A phenylalanine on a surface loop is the most distinctive residue of this site on the probable Fe(2+)-trafficking protein of Acinetobacter baumannii. A 93-residue minibinder and its variants were ranked against this target. All structures and binding effects here came from computation, not from measurement.

Target sequence: MSRQVFCRKYQKEMEGLDFAPFPGAKGQEFFENVSKQAWQEWLQHQTTLINEKRLNVFEPEAKKFLEEQREKFFNNDESVEKAEGWKPE

Starting binder sequence: SEKERVELAKEFPYIQAGDARDQASKILRKSKRRSRRLRRRLRRAIRRAARFIKAVGAAKSIDELKRLFRRIQRLKRRVRRLKRIRKRLARAS

That phenylalanine, target F58, met binder helices 1 and 3. Helix 1 also ran past target F19, F22 and W39. Every edit below was to the binder.

Trial 1 made Y14→E in helix 1, where the tyrosine had rested against target P21, F22 and P23. What followed for predicted binding was severe impairment. No reliable bound arrangement emerged. In this sequence, exchanging a ring for a charge beside nonpolar residues probably cost more than the remaining interface could bear.

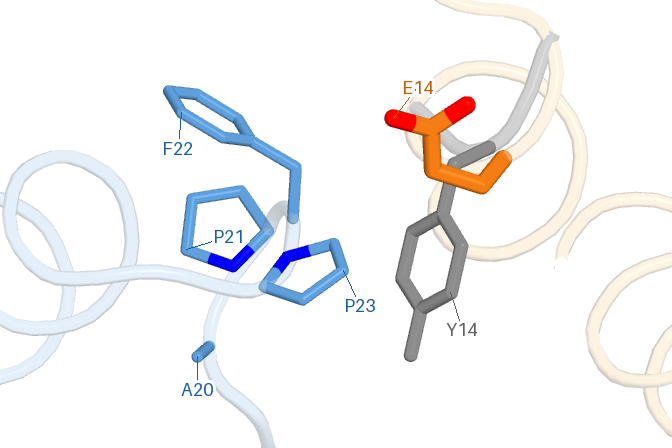
Y14→E laid onto the earlier design's pose, with the old side chain gray, the new one orange and target A20, P21, F22 and P23 blue. In every panel, a dashed line is a polar contact in that particular model; the text goes by what most predictions agree on, which may be fewer bonds.

Trial 2 combined Y14→L, at the same patch, with R80→T in helix 3, which had no lasting target contact. The variant showed much poorer predicted binding. Leucine reached only target P23, and T80 stayed unengaged, so the lost ring was the likelier cause.

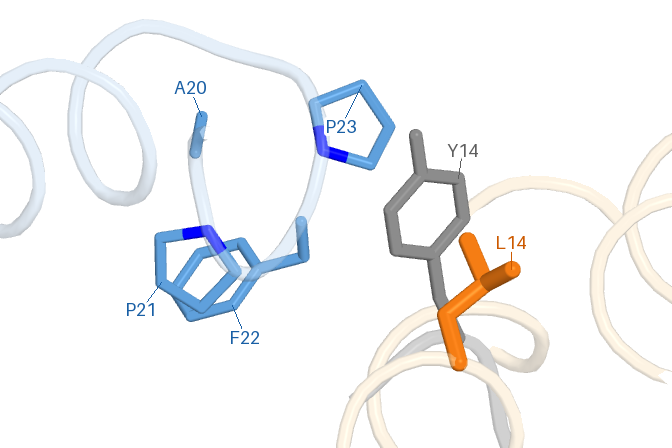
Y14→L beside target A20, P21, F22 and P23.

Trial 3 made A9→F in helix 1, where alanine had only grazed target F58. Once it was in the sequence, predicted affinity was higher, and the edit was carried forward. The ring lay against target V57, F58, E59, P60 and K63, apparently filling space that a methyl group had left empty.

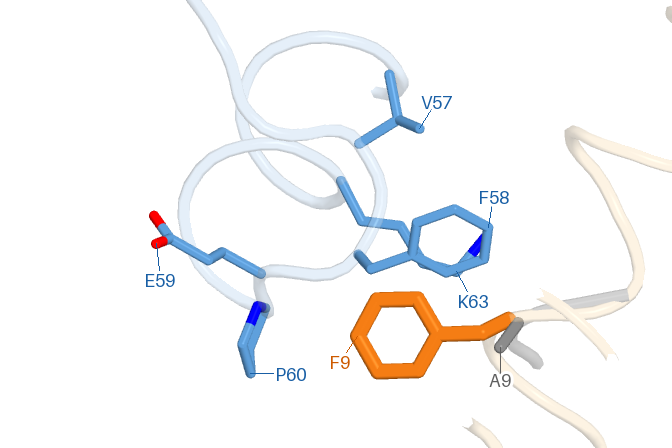
A9→F beside target V57, F58, E59, P60 and K63.

Trial 4 made K26→T at a helix 1 position with no steady target partner. Essentially no net effect on predicted binding followed, and the edit was not kept. Threonine found no partner either, which probably explained the indifference.

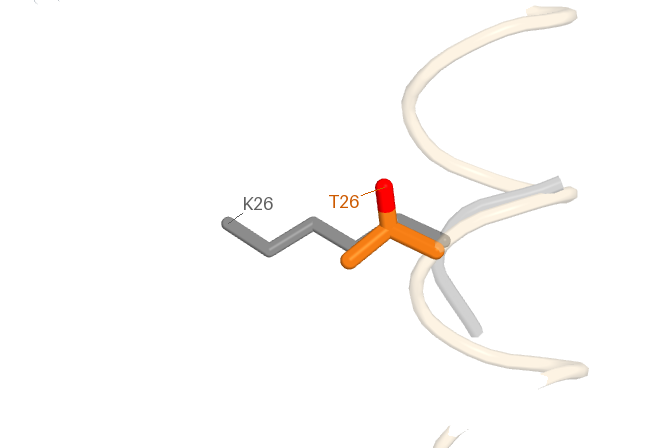
K26→T, with no target residue near enough to draw.

Trial 5 paired F9→W, at the ring spanning target V57 to P60 and K63, with L65→F, at a helix 3 contact with target F58. The variant showed far poorer computed binding. Both new rings touched F58, and tryptophan hydrogen-bonded to its backbone but lost the other partners. The larger indole may have fitted badly, though neither edit was tested alone.

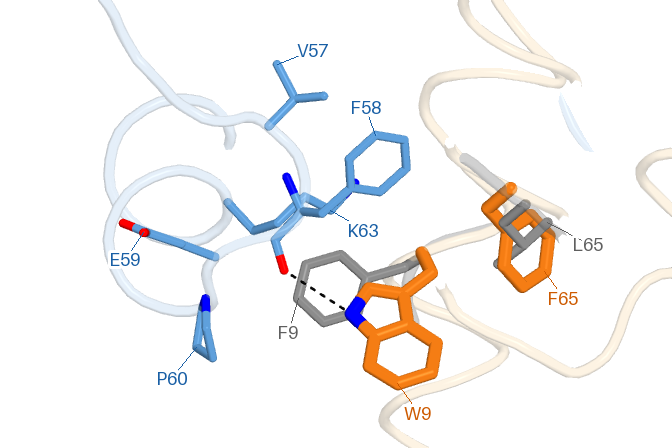
F9→W and L65→F beside target V57, F58, E59, P60 and K63.

Trial 6 made R21→G and D22→N in helix 1; arginine had leaned on target F19, and aspartate had sat near the like-charged target D18. With both in place, predicted affinity was much lower. Neither new residue held a contact. Lost packing and glycine's tendency to loosen helices plausibly outweighed any relief from repulsion.

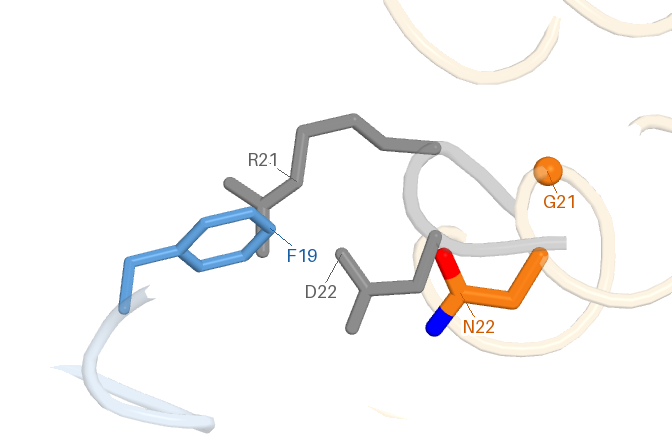
R21→G and D22→N near target F19.

Trial 7 combined F9→A, at the ring against the target's F58 loop, with R21→M, at the contact with target F19. A large predicted impairment followed. Both replacements merely brushed their partners, and binder L8 lost a backbone hydrogen bond to target K63. Thinner packing at both places probably contributed.

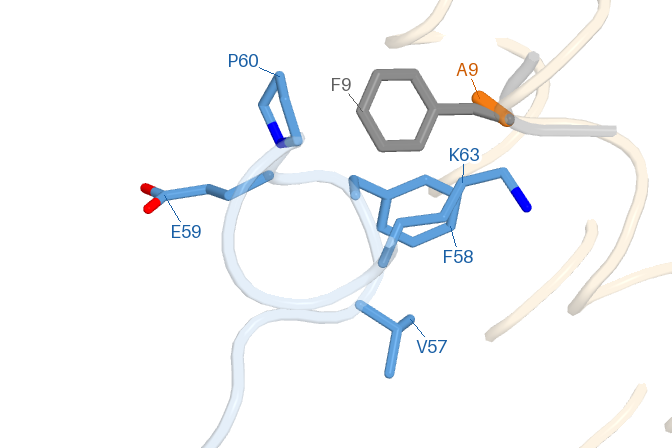
F9→A beside target V57, F58, E59, P60 and K63.

Trial 8 made F9→I at that same ring and D22→I at the acid near target D18. This variant showed poorer modelled binding. I22 gained contact with target F19, but I9 retained only target F58, and the L8 hydrogen bond again disappeared. A short, branched side chain seemed unable to match the reach of phenylalanine.

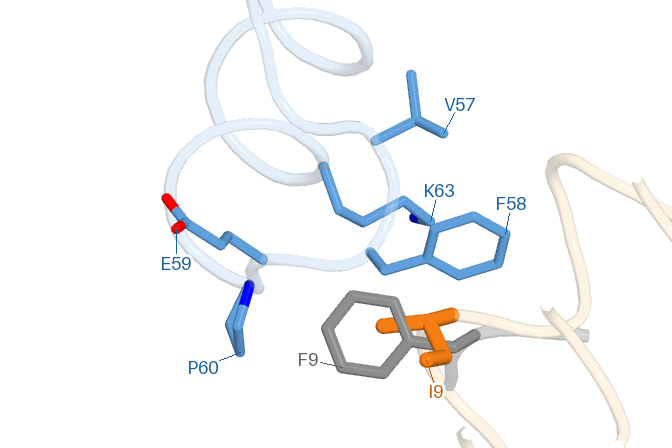
F9→I beside target V57, F58, E59, P60 and K63.

Trial 9 made E11→Q and Q23→Y in helix 1. The glutamate had touched target F22 and formed salt bridges with target K63 and R70, though near the acidic E67; the glutamine had hydrogen-bonded to target Q40. With these edits, predicted affinity was far lower. The binder could not be placed with confidence, so lost charge pairing and tyrosine's bulk remained only possible causes.

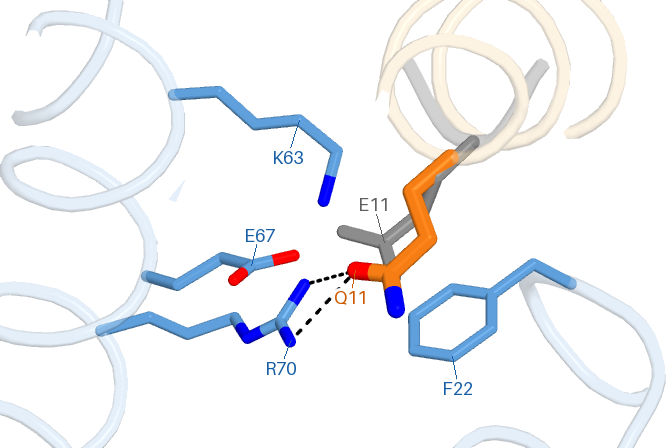
E11→Q with target F22, K63, E67 and R70.

Trial 10 made P13→E and I15→F in helix 1, where proline had touched target F58 and isoleucine target F22 and W39. The computed consequence was a severe impairment of binding. No trustworthy complex was obtained. A charge beside F58 or crowding among the aromatic rings could have been responsible.

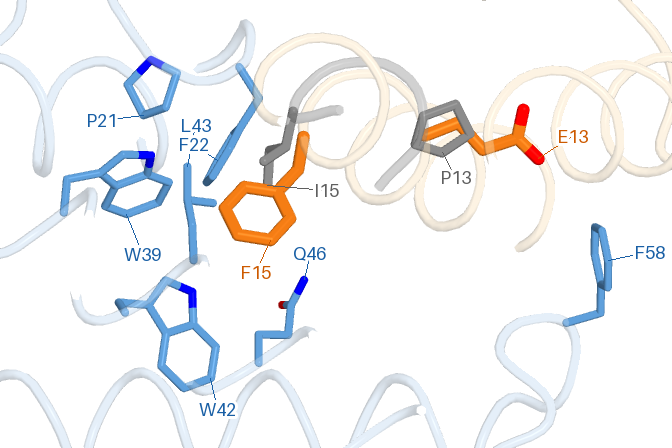
P13→E and I15→F with target P21, F22, W39, W42, L43, Q46 and F58.

Trial 11 paired P13→V with F69→L in helix 3; both old residues had touched target F58, and F69 also target V57. The variant showed better predicted binding and became the best design so far. Both replacements kept contact with F58, while binder I15 gained target L43. Removing proline may have relaxed helix 1, but the two edits were not separated.

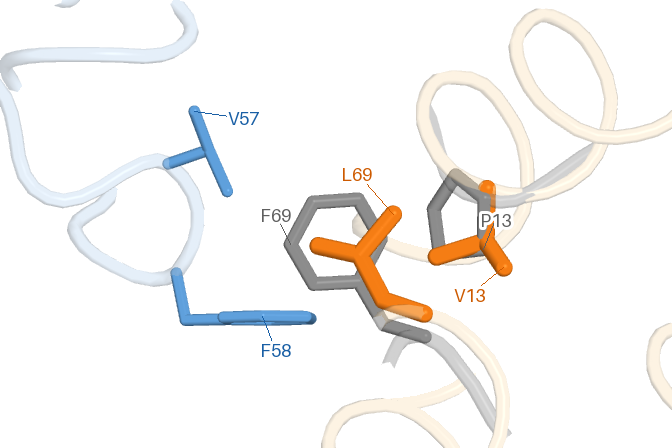
P13→V and F69→L beside target V57 and F58.

Trial 12 made D22→E at the acid near target D18. With it in the sequence, expected affinity was about unchanged, and the edit was not kept. The longer side chain reached target L17, D18 and F19 and hydrogen-bonded to the backbone of the latter two, while binder S25 and R29 gained polar contacts. Persisting repulsion from D18 may have offset these gains.

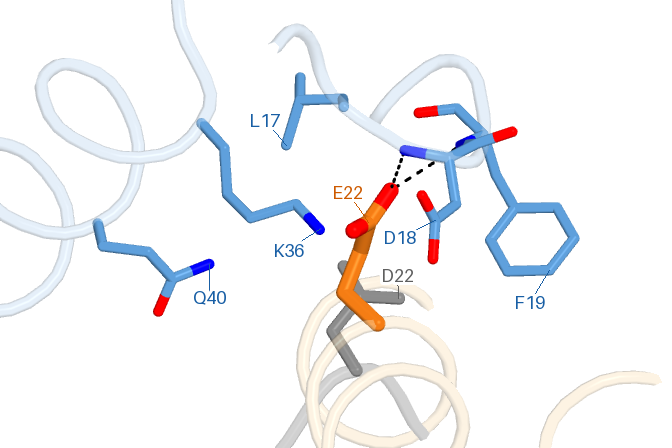
D22→E with target L17, D18, F19, K36 and Q40.

Trial 13 changed three helix 1 rings: F9→D at the target's F58 loop, F12→H against target Q46, I50 and V57, and Y14→F against target F22 and P23. What followed was a predicted impairment. D9 formed a salt bridge with target K63 but otherwise kept only F58, H12 kept only V57, and F14 preserved both partners. Binder L8 and E11 lost their hold on K63. The new charge pair apparently did not repay these losses.

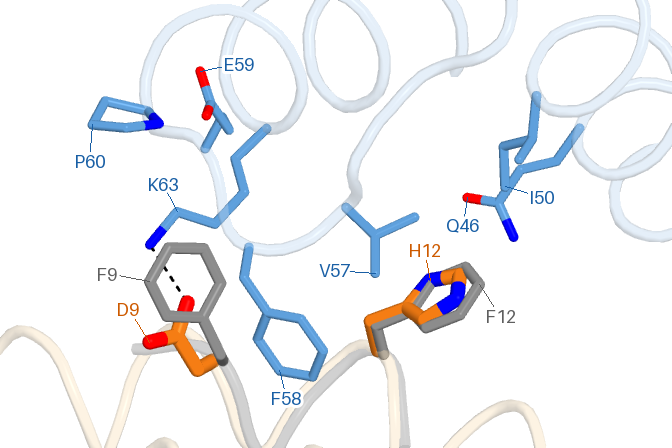
F9→D and F12→H with target Q46, I50, V57, F58, E59, P60 and K63.

Trial 14 combined F9→A at the same loop, I15→M against target F22, W39 and L43, and R81→F at an unengaged helix 3 position. The variant showed poorer predicted binding. Alanine held only target F58, methionine lost L43, and F81 found no partner. Reduced packing was the likely cause, despite a hydrogen bond gained between binder D19 and target Q40.

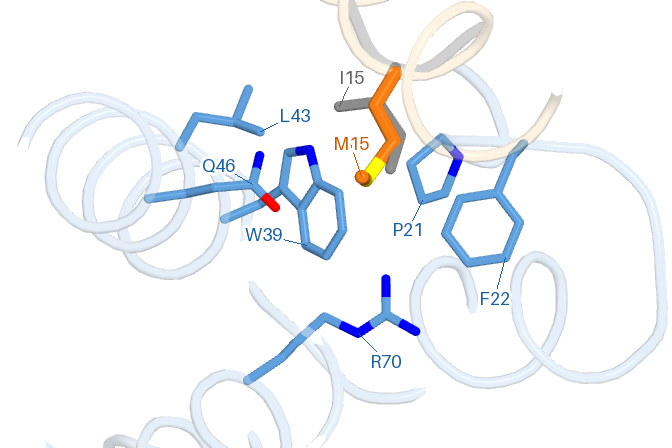
I15→M with target P21, F22, W39, L43, Q46 and R70.

Trial 15 joined the same I15→M edit to D19→H and L65→M, whose old side chains had touched target L43 and F58, respectively. Once all three were present, computed affinity was much lower. M15 again lost L43, while H19 and M65 kept their partners. The contacts did not explain so large a drop.

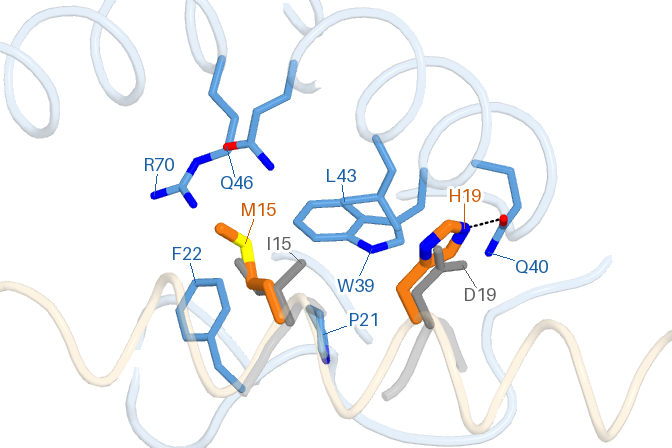
I15→M and D19→H with target P21, F22, W39, Q40, L43, Q46 and R70.

Trial 16 combined Y14→E, D22→E and K26→T. The tyrosine had lain against target F22 and P23, the aspartate had been near target D18, and the lysine had lacked a partner. Predicted binding was enhanced, and all three edits were kept. E14 retained only P23. E22 hydrogen-bonded to the backbone of target D18 and F19 and formed a salt bridge with target K36, to which T26 also hydrogen-bonded. Neither link to K36 had appeared with the single edits, so removing the binder's lysine may have let the target's lysine approach. Whether E14 helped or was merely tolerated remained unresolved.

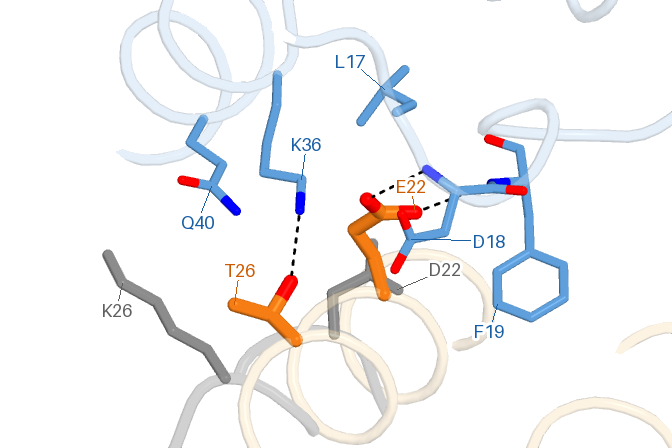
D22→E and K26→T with target L17, D18, F19, K36 and Q40.

The trial 16 design was the best overall, with predicted binding far better than the start. It carried A9→F, P13→V, Y14→E, D22→E, K26→T and F69→L, and its interface was modelled with confidence.

Final binder sequence: SEKERVELFKEFVEIQAGDAREQASTILRKSKRRSRRLRRRLRRAIRRAARFIKAVGAAKSIDELKRLLRRIQRLKRRVRRLKRIRKRLARAS

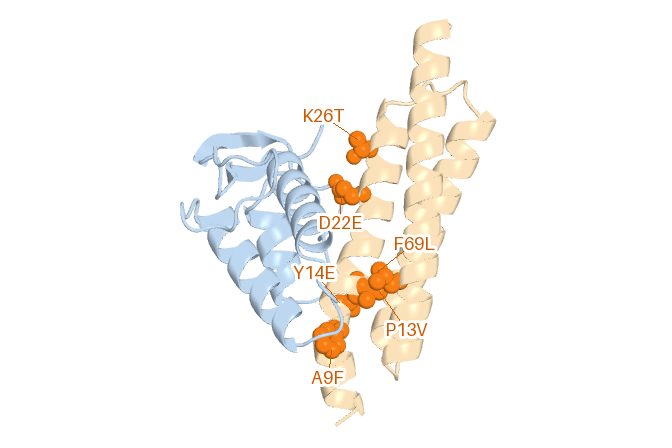
The final complex, with the target pale blue, the binder pale orange and side chains that differ from the start as orange spheres.

Taken together, the predictions favored a binder that surrounded target F58 with nonpolar side chains: phenylalanine at position 9, supported by V13, L65 and L69. Every variant that replaced F9 ranked lower, although each carried other edits too. Along helix 1, the favored designs kept F12 against target I50 and V57, I15 against target F22 and W39, an acid at 11 opposite target R70, and arginine's long side chain at 21 against target F19. At the polar end, they favored glutamate at 22 together with threonine at 26, engaging the target's loop backbone and K36.

The predictions disfavored combinations that put a charge at 13 with a ring at 15, placed glycine at 21, or neutralized 11 while enlarging 23. Position 14 depended on context: losing its ring was costly in the starting design, and glutamate was accepted there only in a design with added contacts elsewhere.